The target is the CRISPR-associated endoribonuclease Cas2 from a Candidatus Lokiarchaeota archaeon: MNKKGVCVIRFIVIYDIPVEFDPIRKKISDILLSYYLIRLNYSVFFGELTYNKAEEVALKLEKVMKNVPGDVRIIPICKSCHSKVITIKSKFGDGYKVIEDILSM

The starting design is a 68-residue minibinder: GDEELERMSFDELVREAERLGPKLRPRDQAYVGPFLALVREFGAEDIERWKKALRRMIRRVRAKLASQ

Computed backbone of the complex, before any changes:
């Protein structure tokens, strides 16, 4: 962790948006990508943000979601909890590429 | 698919959705109003993506109206 005022927090961002509103899903993903969050799956992102950047993201997503049915959840996760992630793969070995991206962080 | 919808301009698609939405029963209108509000707010930022979304919405509305 950095000095005071540069502390980063780990976040998982999850959104559930009806398929009819796919352009809104694109706007959300573009915002999250612009803050260098990593896509974990179709509707889940992960990364580290300072408190100020997390507030910026939340405000941008709030504006986007104003008239949108659905929700966005920004979930802080501690470092020790993140290190305990359990990955379960089927014996068919389709190895989801997003998990590999997390490990390379 | 619907060649008619594919040939419509953005404005024509908006007008068609606005014409059809009020004809739905209240339970089926759930997303049409909110959807159109977003088209008005954000449509110009990505016209082609919103046109695809409009076509999809119109097809769903037409199917619901046909079943009423």
């Amino acid at each position: 962790m950095n000095k005071k005022g540069v502390c980063v927090i780990r976040f998982i961002v999850i959104y559930d948006i009806p398929v009819e509103f796919d352009p809104i899903r694109k706007k959300i993903s573009d915002i999250l990508l612009s803050y260098y969050l990593i896509r974990l799956n179709y509707s889940v992102f992960f990364g580290e943000l300072t408190y100020n950047k997390a507030e910026e993201v939340a405000l941008k997503l709030e504006k986007v979601m104003k008239n949108v049915p659905g929700d966005v959840r920004i979930i802080p996760i501690c470092k020790s909890c993140h290190s305990k992630v359990i990955t379960i793969k089927s014996k068919f070995g389709d190895g989801y590429k997003v998990i590999e991206d997390i490990l390379s962080m | 698919g619907d060649e008619e919808l594919e040939r419509m301009s953005f404005d024509e698609l908006v007008r068609e959705a606005e014409r059809l939405g009020p004809k739905l029963r209240p339970r089926d209108q759930a997303y049409v109003g909110p959807f159109l509000a977003l088209v008005r707010e954000f449509g110009a930022e990505d016209i082609e993506r919103w046109k695809k979304a409009l076509r999809r919405m119109i097809r769903r509305v037409r199917a619901k109206l046909a079943s009423q």

The site on the target combines loop residues Pro18 to Phe21 and Asn67 to Pro69 with helical residues Asp22, Pro23, Ile24, Lys26, Lys27, Lys63, Val64 and Lys66. All structures here are computed, so every effect on binding is a prediction rather than a measurement.

Each round makes substitutions in the parent sequence, the best binder so far, which is replaced only when a variant outranks it.

## Round 1: positions 34, 42 and 63

What does Pro34Tyr/Phe42Tyr/Ala63Arg do to the starting design?

Pro34 and Phe42 lie in the binder's third helix and Ala63 in its fourth. Their contacts are unknown because the starting design cannot be placed reliably on the target. The variant ranks better and becomes the parent sequence. Tyr42 rests against target Ile24 and Lys27, Tyr34 grazes target Phe21 and Asn67, and Arg63 finds no lasting partner. Removing a proline may steady the helix, but no single substitution can take the credit.

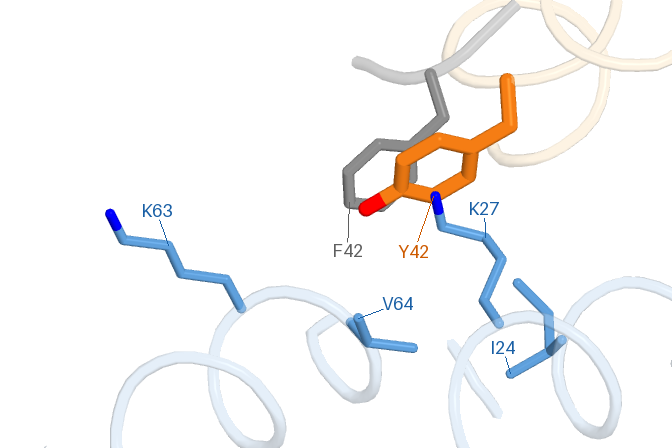
Phe42Tyr beside target Ile24, Lys27, Lys63 and Val64, with the old side chain gray, the new one orange and target residues blue. Dashes in these pictures mark polar contacts in a single prediction; a bond that most other predictions lack is treated as absent in the text.

## Round 2: position 31

How does Tyr31Lys fare?

Tyr31, in the third helix, hydrogen-bonds to target Glu20 and lies against target Phe21. Predicted binding is much weaker with lysine, and the binder's placement becomes uncertain. A positive charge could in principle pair with Glu20, but it apparently cannot replace the ring and hydroxyl.

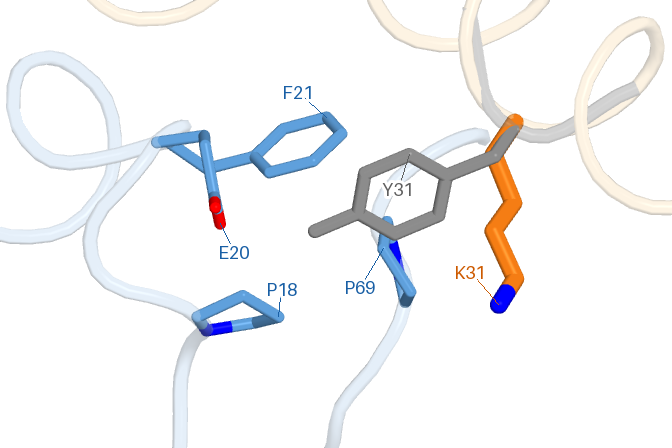
Tyr31Lys, laid onto the earlier design's pose, with target Pro18, Glu20, Phe21 and Pro69.

## Round 3: position 38

What follows from Leu38Phe?

Leu38, also in the third helix, nestles among target Phe21, Ile24, Asn67 and Val68. The substitution is predicted to destabilize the complex greatly, and no dependable binding mode emerges. A rigid ring may be too bulky for a spot with so many close neighbors.

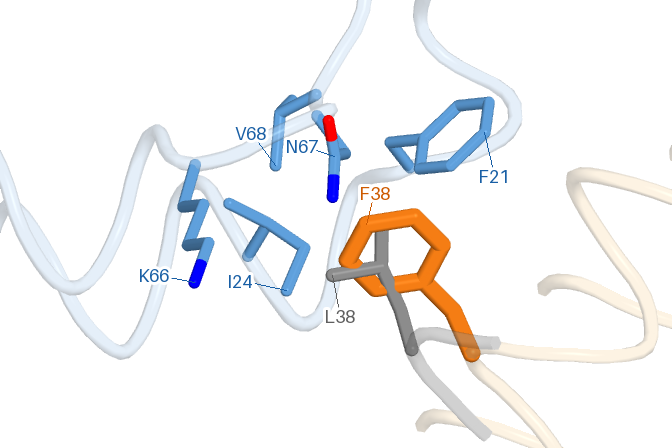
Leu38Phe with target Phe21, Ile24, Lys66, Asn67 and Val68.

## Round 4: position 57

What is the effect of Met57Tyr?

Met57 reaches from the fourth helix to touch target Glu20. Tyrosine comes out far behind in the prediction, with no clear docking position. Methionine's slim, flexible chain probably fits where a ring does not.

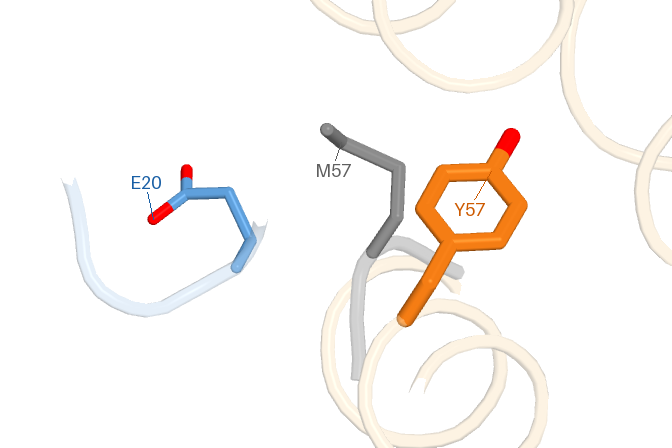
Met57Tyr with target Glu20.

## Round 5: positions 34, 56 and 60

What happens with Tyr34Phe/Arg56Leu/Arg60Asn?

Tyr34 only brushes target Phe21 and Asn67. In the fourth helix, Arg56 touches target Val19 and Glu20 and hydrogen-bonds to the Val19 backbone, while Arg60 leans on Glu20 and forms a salt bridge with it. Predicted binding is about unchanged, so the parent sequence stays.

Phe34 still skims Asn67. Leu56 keeps the packing without the backbone bond, and Asn60 offers Glu20 a hydrogen bond in place of the salt bridge. Neither arginine seems indispensable, although gains and losses could be canceling.

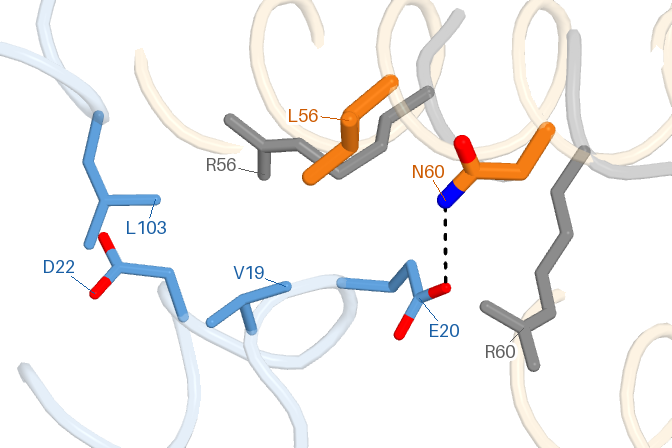
Arg56Leu/Arg60Asn with target Val19, Glu20, Asp22 and Leu103.

## Round 6: position 34

How does Tyr34Thr compare with the parent sequence?

The Tyr34 ring has just a light hold on target Phe21 and Asn67. The two designs rank about level, and tyrosine is retained. Threonine makes faint contact with the same residues and with target Pro69, suggesting that this position does not need a ring.

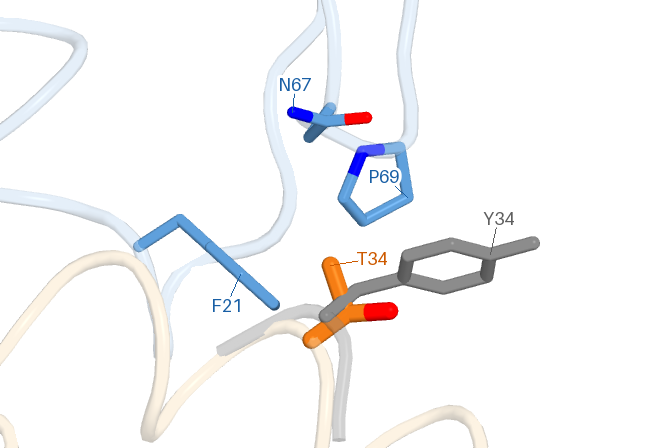
Tyr34Thr with target Phe21, Asn67 and Pro69.

## Round 7: position 31

What does Tyr31Met do?

Tyr31 gives its hydrogen bond to target Glu20 and meets target Phe21. The methionine variant ranks far worse and cannot be positioned with confidence. Neither a charged nor a nonpolar flexible chain has served here, which points to a need for the ring, the hydroxyl or both.

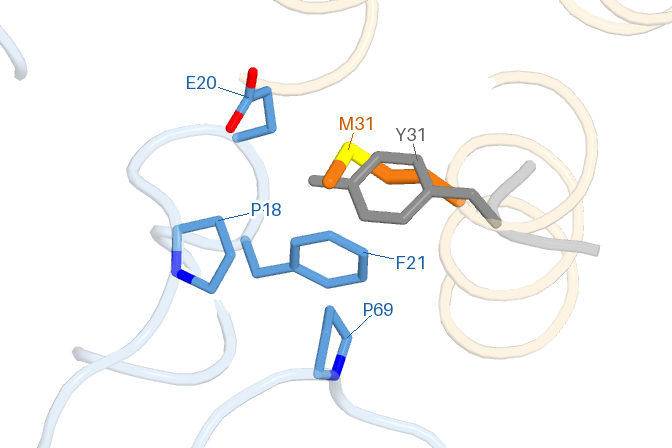
Tyr31Met with target Pro18, Glu20, Phe21 and Pro69.

## Round 8: position 49

Where does Arg49Lys leave the design?

Arg49, in the fourth helix, forms a salt bridge with target Asp22 and lies along target Pro23 and Lys26. With lysine, predicted binding is far weaker and the docking is unresolved. Keeping the positive charge is evidently not enough, and the parent's contacts do not explain so large a drop.

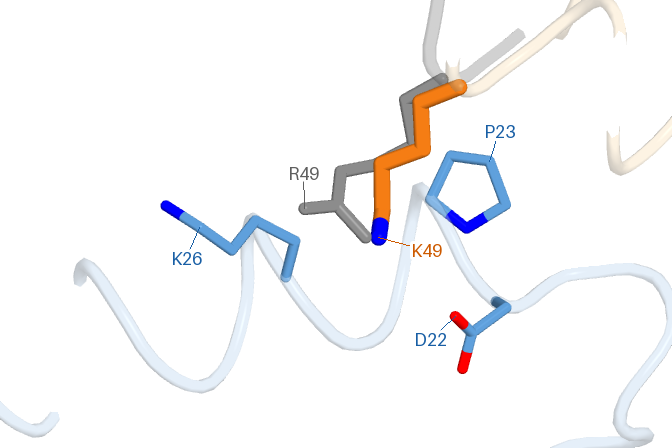
Arg49Lys with target Asp22, Pro23 and Lys26.

## Round 9: position 49

And what about Arg49Leu?

This removes the charge that pairs with target Asp22, beside target Pro23 and Lys26. The variant comes out roughly even in the prediction and is not carried forward. Leu49 keeps the contacts with Pro23 and Lys26, while the salt bridge disappears, as does a hydrogen bond from binder Lys52 to the backbone of target Ser104. Packing may matter more here than the salt bridge, though why lysine fares so poorly remains unclear.

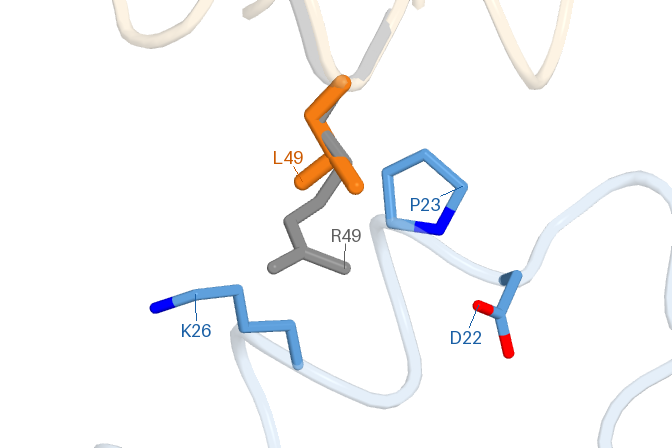
Arg49Leu with target Asp22, Pro23 and Lys26.

## Round 10: position 42

How does the complex respond to Tyr42Asn?

Tyr42 covers target Ile24 and Lys27. The substitution is predicted to destabilize the complex, and the binder no longer has a well-defined placement. Asparagine is probably too short and polar to cover isoleucine and the hydrocarbon stem of lysine.

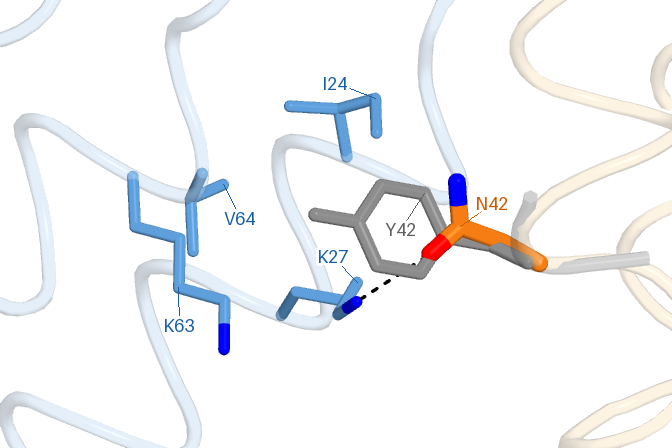
Tyr42Asn with target Ile24, Lys27, Lys63 and Val64.

## Round 11: position 60

What comes of Arg60Tyr?

Arg60 both touches target Glu20 and pairs with its charge. Tyrosine ranks worse, without a trustworthy model of the interface. Since asparagine is tolerated in round 5, albeit alongside other substitutions, the ring's shape may be more of a problem than the lost charge.

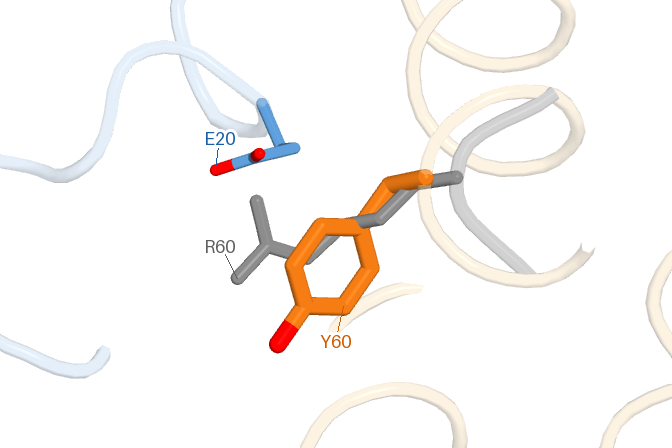
Arg60Tyr with target Glu20.

## Round 12: position 49

What does Arg49Asp change?

It reverses the charge of the residue that bridges to target Asp22 and contacts target Pro23 and Lys26. Predicted binding is weaker, and the binder's position is in doubt. Aspartate may repel Asp22 and offers little surface for packing. Charge cannot be the whole story, however, because lysine loses more.

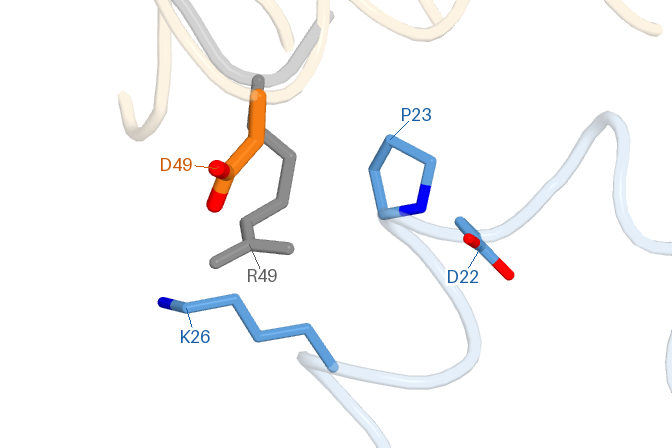
Arg49Asp with target Asp22, Pro23 and Lys26.

## Round 13: position 35

How does Phe35Tyr turn out?

Phe35, in the third helix, meets target Phe21 ring to ring. The variant falls far behind in the prediction and finds no settled binding mode. The only addition is a hydroxyl, which may crowd the contact or become buried without a partner.

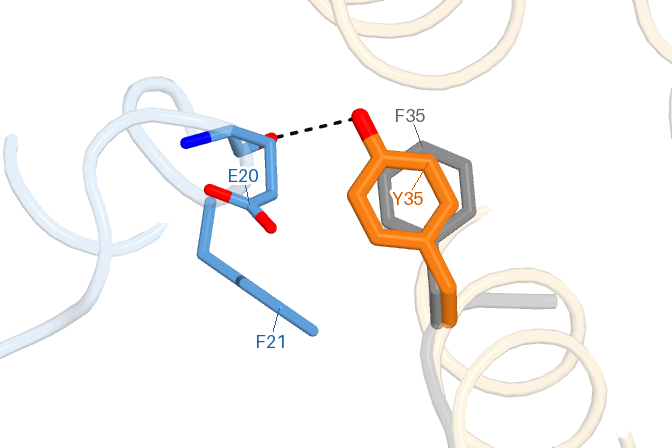
Phe35Tyr with target Glu20 and Phe21.

## Round 14: positions 50, 57 and 60

What is the result of Trp50Met/Met57Lys/Arg60Ser?

All three sit in the fourth helix. Trp50 lies against target Pro23 and Ile24, Met57 touches target Glu20, and Arg60 forms its salt bridge with Glu20. Together the substitutions are predicted to destabilize the complex severely, leaving the docking uncertain. Losing tryptophan's broad nonpolar face is one plausible cause, but the effects cannot be separated.

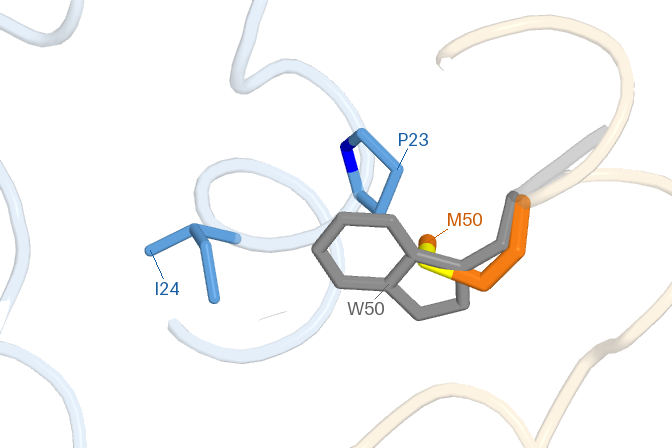
Trp50Met, laid onto the earlier design's pose, with target Pro23 and Ile24.

## Round 15: positions 31, 38 and 42

How does Tyr31Val/Leu38Ala/Tyr42Phe rank?

Along the third helix, Tyr31 engages target Glu20 and Phe21. Leu38 contacts target Phe21, Ile24, Asn67 and Val68, and Tyr42 covers target Ile24 and Lys27. The combination ranks worse, and its contacts cannot be read reliably. Each side chain shrinks, which probably thins the interface. Other replacements of Tyr31 also lose ground, but none of these substitutions is tested alone.

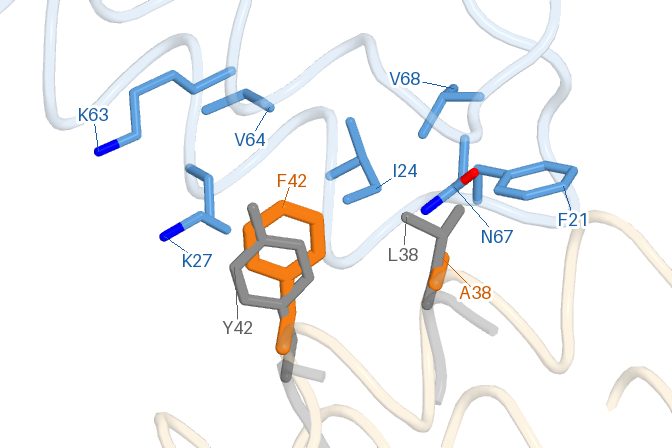
Leu38Ala/Tyr42Phe with target Phe21, Ile24, Lys27, Lys63, Val64, Asn67 and Val68.

## Round 16: position 57

What happens with Met57His?

Met57 lies alongside target Glu20. Histidine gives weaker predicted binding and an ill-defined complex. The loss is smaller than with the larger tyrosine, consistent with a position that suits a slender chain better than a ring.

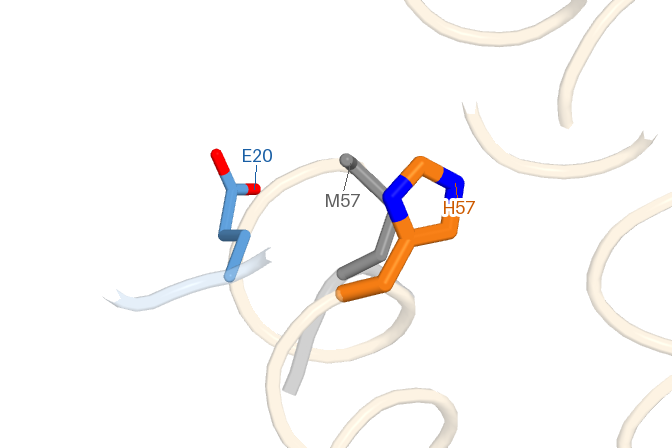
Met57His with target Glu20.

## Round 17: position 30

What does Ala30Lys do?

Ala30, in the third helix, has no persistent contact with the target. The variant comes out ahead in the prediction and becomes the parent sequence. Lys30 makes no lasting contact either, and the hydrogen bond from binder Lys52 to the target Ser104 backbone is lost. The contacts do not explain the gain, though a longer-range attraction to the acidic target Glu20 is conceivable.

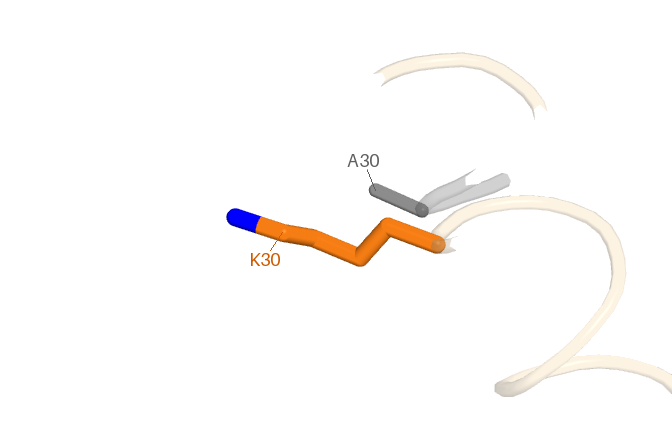
Ala30Lys, with no target residue close enough to be drawn.

## Round 18: position 38

How does Leu38Asn fare?

In the parent sequence, which now carries Lys30, Leu38 touches target Phe21, Ile24 and Val68. Asparagine is predicted to stabilize the complex greatly and is kept. Asn38 stays against Ile24 and hydrogen-bonds to the backbone of target Asn67, while binder Tyr31 gains packing contact with target Glu20. A compact amide can apparently satisfy a backbone group on this loop, which neither leucine nor phenylalanine can do with its side chain.

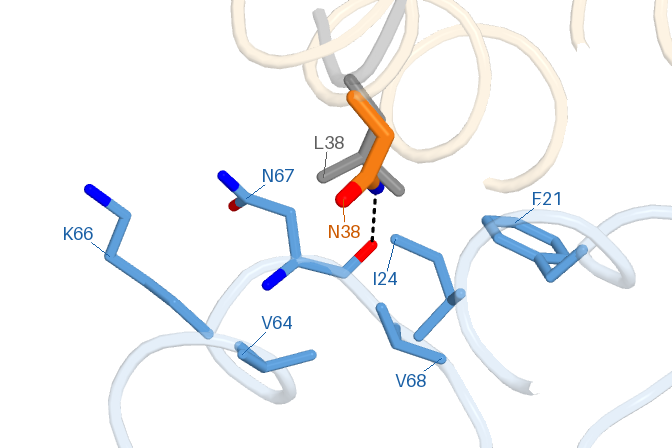
Leu38Asn with target Phe21, Ile24, Val64, Lys66, Asn67 and Val68.

## What this target wants

The best design carries Ala30Lys/Pro34Tyr/Leu38Asn/Phe42Tyr/Ala63Arg, ranks far better than the start and has a confidently predicted interface: GDEELERMSFDELVREAERLGPKLRPRDQKYVGYFLANVREYGAEDIERWKKALRRMIRRVRRKLASQ

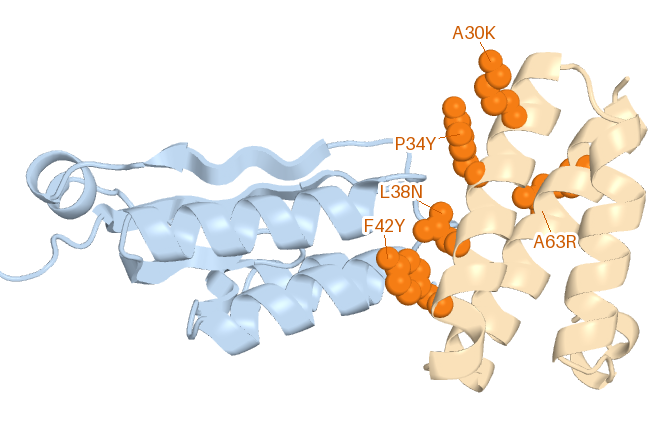
The whole final complex, with the target pale blue, the binder pale orange and the side chains that differ from the start as orange spheres.

The predictions favor a binder whose third helix presents Tyr31 and Phe35 to target Glu20 and Phe21, with a hydroxyl on the former and none on the latter. Position 38 does best with a compact amide that bonds to the target Asn67 backbone. Position 42 prefers a broad ring over target Ile24 and Lys27, and nearby binder Glu45 forms a salt bridge with Lys27. Position 34 is permissive, and lysine at position 30 helps for reasons the contacts leave open.

In the fourth helix, Trp50 and Ala53 cover target Pro23, although neither is tested alone. Position 49 accepts arginine or leucine against target Pro23 and Lys26. In the final model Arg49 lacks its salt bridge to target Asp22 and sits near the like charge of Lys26. Arg56, the flexible Met57 and Arg60 gather around target Glu20, and the two arginines can be exchanged for leucine and asparagine in the one combination tried.

The predictions disfavor flexible chains at position 31, tyrosine at 35, a bulky ring at 38, a short polar residue at 42, lysine or aspartate at 49, and the rings tried at 57 and 60. Even conservative substitutions can be costly here, so shape and hydrogen-bond placement appear to be better guides than charge alone.